Editing an antibody Fv against a nuclear transport factor 2 family protein

An arginine in a loop of the target, next to a tyrosine, marked this site on a nuclear transport factor 2 family protein. The site also took in neighbouring strands and a largely nonpolar helical face. The binder was an antibody Fv, with VH and VL each numbered sequentially along the chain. All structures and changes in binding came from computation, and none was measured.

Target sequence: MTKAEAYVDAWRLGYKGDFFLVDQIYHVDYKSFDYRTGIEANLEDDKVITSTLNAVMTIGHFQIIYESEEFLCIECFVKRNYTEISGSEPDYAVRITAVHYQDGKIIAQKTSTNPLDFDPSEYFEWNWEDYE

Starting Fv: VH: DVQLQESGPSLVKPSQTLSLTCSVTGDSIAFGEWSWIRKFPGNRLEYMGFVDSSDRTKYNPSLKSRISITRDTSKNQYYLDLNSVTTEDTATYYCANSGLNYWGQGTLVTVSA VL: DIVLTQSPATLSVTPGNSVSLSCRASQSIHALLHWYQQKSHESPRLLIKYATLRNSGIPSRFSGSGSGTDFTLSINSVETEDFGMYFCQQSLSNPWTFGGGTKLEIK

This is the structural model for those sequences.
């Protein structure tokens, strides 16, 4: 099982509230950082944040950009389920995460989120319903 | 250590443009979202808007016709311009990152004839 | 705009006692609610993010609870450095909004 496959399998369940596989792939000293907000978090914080955001977002397709022994770069697409956000807010975004490994466990993640002005499921030919 | 520092005039006349600079050290503004917030007399806080890493902005609709937030990554600074000010724009102005976990010390701007 | 209503406006407490501060949203904001402390002549300080998560460096006597429309910031055994203003803020919709604040003062 590749690092990318383990990550995607873990977070597909994690985004549905089942963190069993998530707990198995992370280093005890893990920290995350979100470049959009400037927030640093630990794994338990990330679980709460994920559970909160699942109420207002659908996490869509994962795409592997790069993988090596100590590093994974992955992107995922998100759809905002709330339409009352200001008219300048796009409905879709891409999230790119740089994942760093130490001793076969994830020790750090850094995430950047950028809005999209198009529906990525139409462009890349997949369906949001498969991830809801 | 990330530090933010507001600078600009402390007094602005009605109908003029209020212009402030936020200087950031310890991190690069080339990444992330960078915000302006103000606090009115009487302790009311108002989120004004942000600029992101692609120079896209999102503004409080109450300010949208008057506000501009821009940045200069070569100086690691971002800016607030608020046009056509009135005495109701008298406030302490803060710069902050979008997570609102790093704030400048604030600068009081008085709008008075 | 989503209105956040904080109560009480002023809360007087003797150090060592515990208090709870209320924030009520005009519509459900799920758990997209954050708490800040602001002491005189200081910038706001993030205490609690996403309703329940203490920010790094925040003492364990601070805790947050709630979801939907009703939120609480609790301070167990208030210390003298805790006096000041407390604000809640929602990040669900633009514009992001703050509550009117609760002043915590010595009794």
């Amino acid at each position: 099982m590749t690092k990318a496959e383990a990550y995607v399998d873990a977070w597909r369940l994690g985004y549905k509230g089942d963190f069993f596989l998530v707990d198995q792939i992370y280093h005890v000293d893990y920290k995350s950082f979100d470049y959009r907000t400037g927030i640093e978090a630990n794994l338990e914080d990330d679980k709460v944040i994920t559970s909160t955001l699942n109420a207002v977002m659908t996490i869509g397709h994962f795409q592997i950009i790069y993988e090596s022994e100590e590093f994974l770069c992955i992107e995922c697409f998100v759809k905002r389920n709330y339409t009352e956000i200001s008219g300048s807010e796009p409905d879709y975004a891409v999230r790119i995460t740089a994942v760093h490994y130490q001793d076969g466990k994830i020790i750090a993640q850094k995430t950047s989120t950028n809005p999209l002005d198009f529906d990525p499921s139409e462009y890349f030919e997949w369906n949001w319903e498969d991830y809801e | 250590d990330v530090q933010l520092q507001e600078s600009g005039p402390s007094l602005v006349k009605p109908s003029q443009t209020l212009s402030l600079t936020c200087s950031v050290t310890g991190d690069s503004i080339a990444f992330g979202e960078w915000s302006w917030i103000r606090k009115f007399p009487g302790n009311r806080l108002e989120y004004m808007g942000f600029v992101d890493s692609s120079d896209r902005t999102k503004y409080n609709p109450s300010l949208k016709s008057r506000i501009s937030i821009t940045r200069d990554t070569s100086k690691n600074q971002y800016y607030l311009d608020l046009n056509s000010v009135t005495t109701e724009d008298t406030a302490t102005y803060y710069c902050a990152n979008s997570g609102l976990n790093y704030w400048g010390q604030g600068t009081l701007v008085t709008v008075s004839a | 705009d989503i209105v956040l209503t904080q109560s009480p406006a002023t809360l007087s407490v003797t150090p060592g006692n515990s208090v709870s501060l209320s924030c009520r949203a005009s519509q459900s904001i799920h758990a997209l609610l954050h708490w800040y402390q602001q002491k005189s002549h200081e910038s706001p300080r993030l205490l609690i993010k996403y309703a329940t998560l203490r920010n790094s460096g925040i003492p364990s006597r601070f805790s947050g609870s709630g979801s939907g429309t009703d939120f609480t910031l609790s301070i167990n055994s208030v210390e003298t450095e805790d006096f000041g203003m407390y604000f809640c803020q929602q990040s669900l919709s633009n514009p992001w909004t703050f509550g009117g604040g609760t002043k915590l003062e010595i009794k």

In the starting model, VH met the target loop around Y35 and R36, while VL lay along the target helices from D45 to V56. Each variant was made from, and compared with, the best design at the time, called the reference.

VL L32K replaced a CDR-L1 leucine that rested against target T52 and V56. The takeaway was that predicted binding deteriorated sharply. The variant could not be placed reliably on the target, probably because a charged lysine is costly to bury against a nonpolar patch.

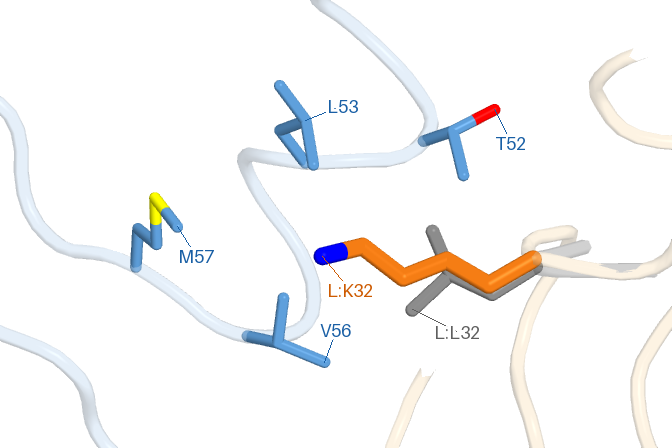
VL L32K, laid onto the earlier design's pose near target T52, L53, V56 and M57, with the old side chain gray, the new one orange and target residues blue. The close-ups each come from a single predicted structure, whose polar contacts are dashed; the discussion ignores those that don't recur across predictions.

VH S53G removed a CDR-H2 serine side chain that grazed target N114. Predicted affinity was logged as worsened. No dependable pose emerged. Glycine may have loosened the loop or given up a useful hydroxyl, but so light a contact left the cause uncertain.

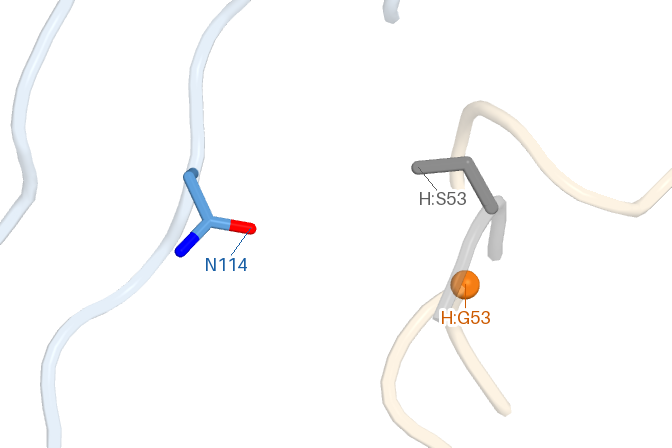
VH S53G beside target N114.

VL L32F put an aromatic ring in place of the leucine touching target T52 and V56. With this edit, modelled engagement was enhanced, and the variant became the reference. The phenylalanine kept those contacts and also reached target L53. Together with the lysine result, this suggested a patch that favored nonpolar bulk.

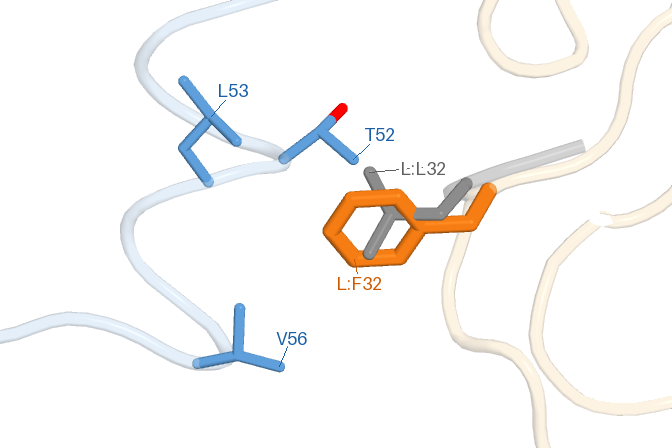
VL L32F with target T52, L53 and V56.

VL H30Y changed a CDR-L1 histidine that lay against target A55. The edit was expected to leave affinity about intact, and it was not kept. Tyrosine touched both A55 and V56, and VL S93 picked up target Y82, yet the added contact brought no clear predicted benefit.

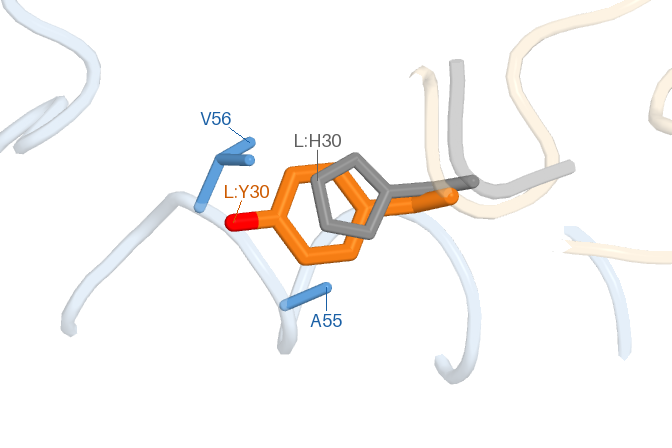
VL H30Y with target A55 and V56.

VL L53F and VL N94R came together. The CDR-L2 leucine had nestled against target D45, V48 and I49, while the CDR-L3 asparagine only brushed target E84. The takeaway for the pair was a steep fall in predicted binding. The complex had no trustworthy model. The ring may have crowded the helix, or the long arginine may have disturbed CDR-L3, but the two effects could not be separated.

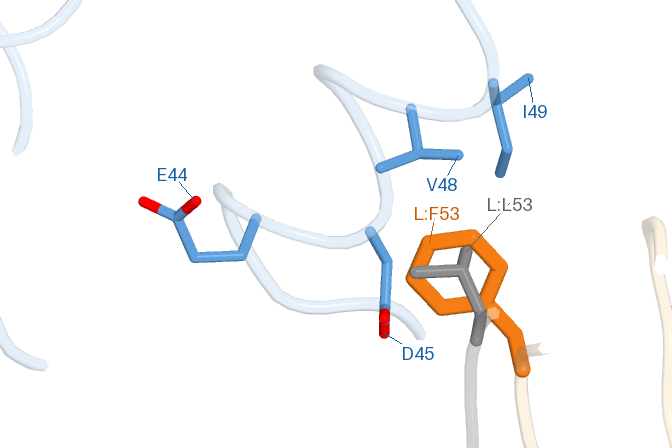
VL L53F with target E44, D45, V48 and I49.

VL Y50D exchanged a CDR-L2 tyrosine that covered target I49 and T52. Predicted affinity was logged as much worse, and the binding pose was unresolved. Aspartate probably covered the helix poorly, and it brought a charge to a nonpolar surface.

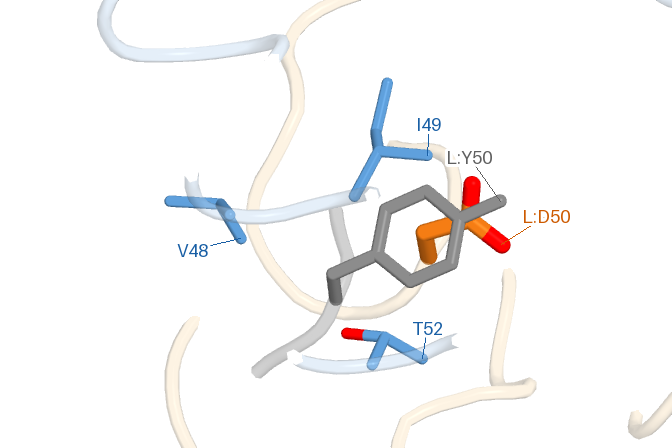
VL Y50D with target V48, I49 and T52.

VL L92N altered a CDR-L3 leucine that, in the reference, lightly touched target V56 and Y82. With this edit, engagement was predicted to be severely impaired. No reliable placement was found. Such light contacts did not readily explain the size of the loss, though the leucine may have supported the neighbouring loops in a way a polar amide could not.

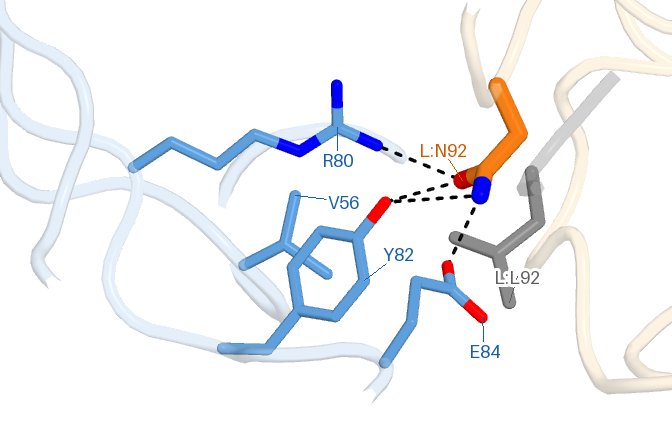
VL L92N with target V56, R80, Y82 and E84.

VL Y50N put a neutral amide in place of the tyrosine over target I49 and T52. It was expected to lower affinity greatly, and its position on the target was uncertain. Since asparagine and aspartate fared alike, loss of the large ring seemed a better explanation than charge alone.

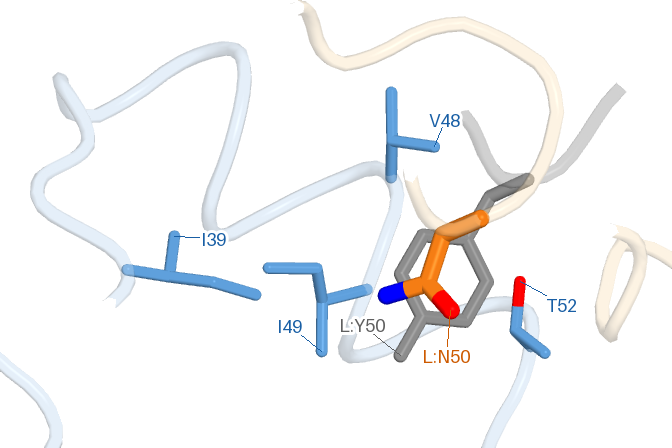
VL Y50N with target I39, V48, I49 and T52.

VH F31M and VH T57A were made as a pair. The CDR-H1 phenylalanine had leaned on target Y35, and the CDR-H2 threonine had no lasting contact with the target. The takeaway was that predicted binding improved, and both edits entered the reference. Methionine still met Y35, and alanine stayed clear of the target. VH K58 gained a salt bridge to target D91 and VL S93 reached target I85, while VH G32 lost a backbone hydrogen bond to Y35. A small shift of the interface may have helped, but neither edit could be credited alone.

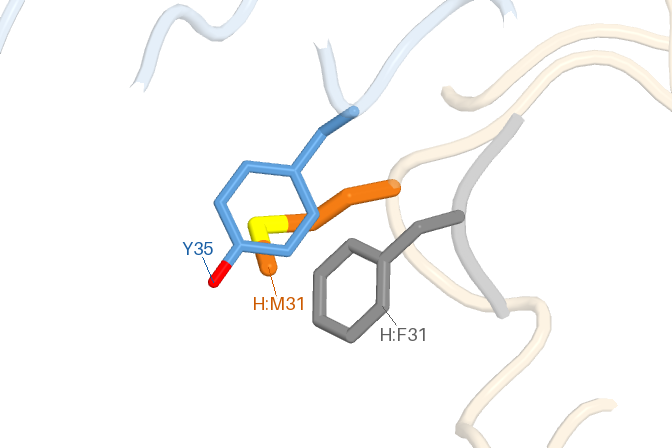
VH F31M beside target Y35.

VH E33P replaced a CDR-H1 glutamate that lay against target R36 and held it by a salt bridge and a hydrogen bond between backbones. Predicted affinity was logged as far worse, with no convincing pose. Proline has no charge or backbone NH and restricts loop shape, so it probably undid this pairing.

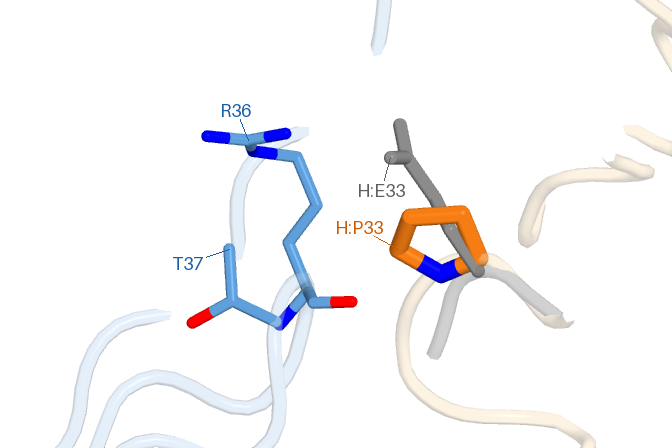
VH E33P, laid onto the earlier design's pose, with target R36 and T37.

VH G32V and VH D52M were introduced together. The CDR-H1 glycine had skimmed target Y35 and R36, and the CDR-H2 aspartate had just reached target P115. With both edits, modelled engagement was strongly impaired. Valine now pressed against Y35 and methionine against P115, but VH M31 moved from Y35 to target G38. Hydrogen bonds from VH E33 to the R36 backbone and from VH N101 to the G38 backbone disappeared. The added bulk seemed to displace VH from its seat, though either edit could have been responsible.

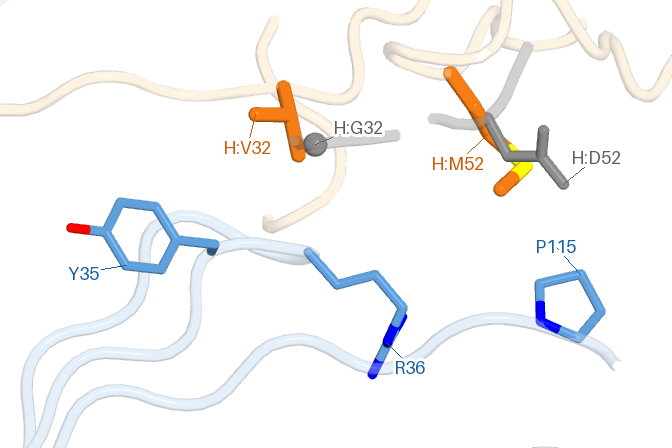
VH G32V and VH D52M with target Y35, R36 and P115.

VL T52H changed a CDR-L2 threonine in marginal contact with target V48. The edit was expected to lower affinity. Histidine found no steady partner, and neighbouring VL L53 lost touch with target I49, suggesting that the larger side chain nudged the loop off the helix.

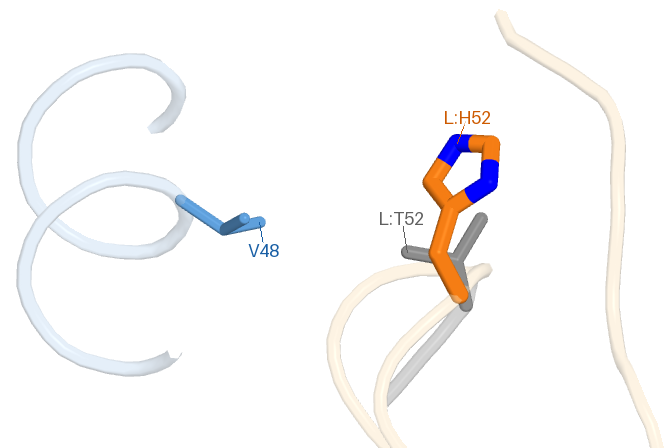
VL T52H beside target V48.

VH N97W replaced a CDR-H3 asparagine that hydrogen-bonded to the backbone of target T37. The takeaway was that predicted binding improved, and this variant became the reference. Tryptophan settled against target F33, Y35, T37 and G38 and hydrogen-bonded to the backbone of Y35 and R36. VL K49 also gained a salt bridge to target D45. The broad indole probably filled space that asparagine had left open, outweighing the lost contacts of VH K58 with target D91, VH N101 with G38 and VL S93 with I85.

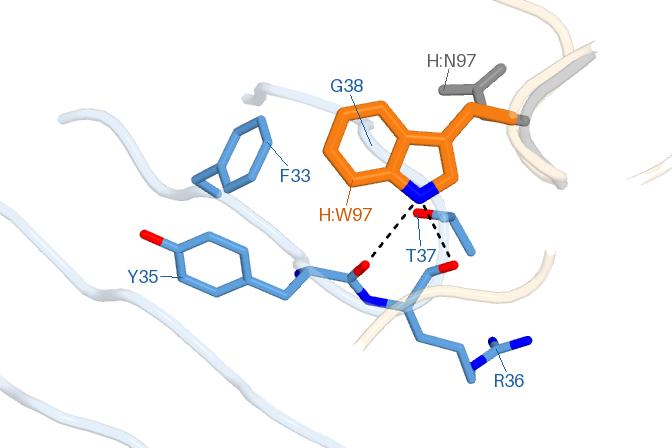
VH N97W with target F33, Y35, R36, T37 and G38.

VL A31G removed a CDR-L1 methyl group that sat against target T52. Predicted affinity was logged as roughly maintained, and the reference stood. Glycine made only faint contact with T52, while VL Q27 reached target I85. Either the methyl mattered little or the new contact offset its loss.

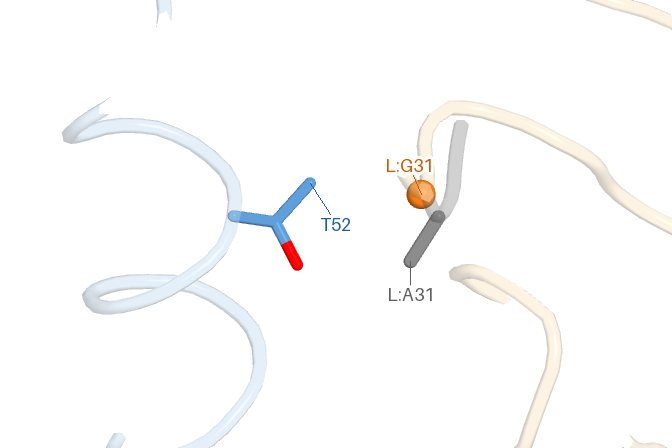
VL A31G beside target T52.

The best design overall carried VL L32F with VH F31M, T57A and N97W. It was predicted to bind far better than the start, and its interface was modelled with confidence.

Final Fv: VH: DVQLQESGPSLVKPSQTLSLTCSVTGDSIAMGEWSWIRKFPGNRLEYMGFVDSSDRAKYNPSLKSRISITRDTSKNQYYLDLNSVTTEDTATYYCAWSGLNYWGQGTLVTVSA VL: DIVLTQSPATLSVTPGNSVSLSCRASQSIHAFLHWYQQKSHESPRLLIKYATLRNSGIPSRFSGSGSGTDFTLSINSVETEDFGMYFCQQSLSNPWTFGGGTKLEIK

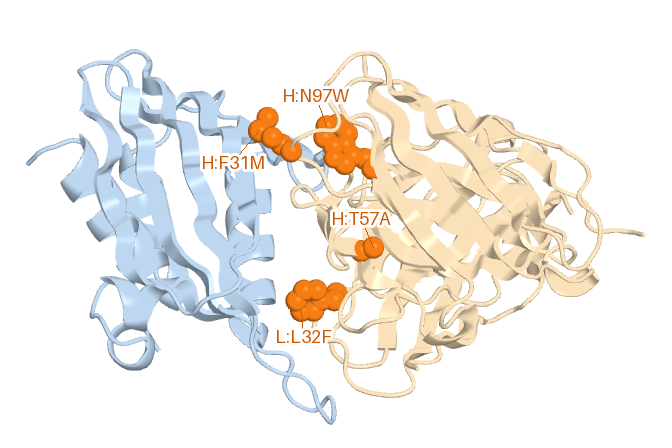
The whole final complex, with the target pale blue, the binder pale orange and side chains that differ from the start as orange spheres.

For this target, the predictions favored a close fit to two surfaces. At the loop, they favored an acidic VH E33 paired with target R36, a large aromatic at VH 97 against target F33 and Y35 to G38, and a nonpolar residue at VH 31 beside Y35. Serine was preferred to glycine at VH 53, where it hydrogen-bonded to target N114 in the final model. On the helices, they favored aromatics at VL 32 and VL 50, covering target I49, T52, L53 and V56. The final model also had leucine at VL 53 against target V48 and I49, and VL K49 paired with target D45.

The predictions argued against lysine at VL 32, small polar residues at VL 50 or VL 92, histidine at VL 52 and proline at VH 33. VL L53F with N94R, and VH G32V with D52M, were disfavored as pairs. VL 30 and VL 31 tolerated the edits tried, and added contact alone did not guarantee better predicted binding.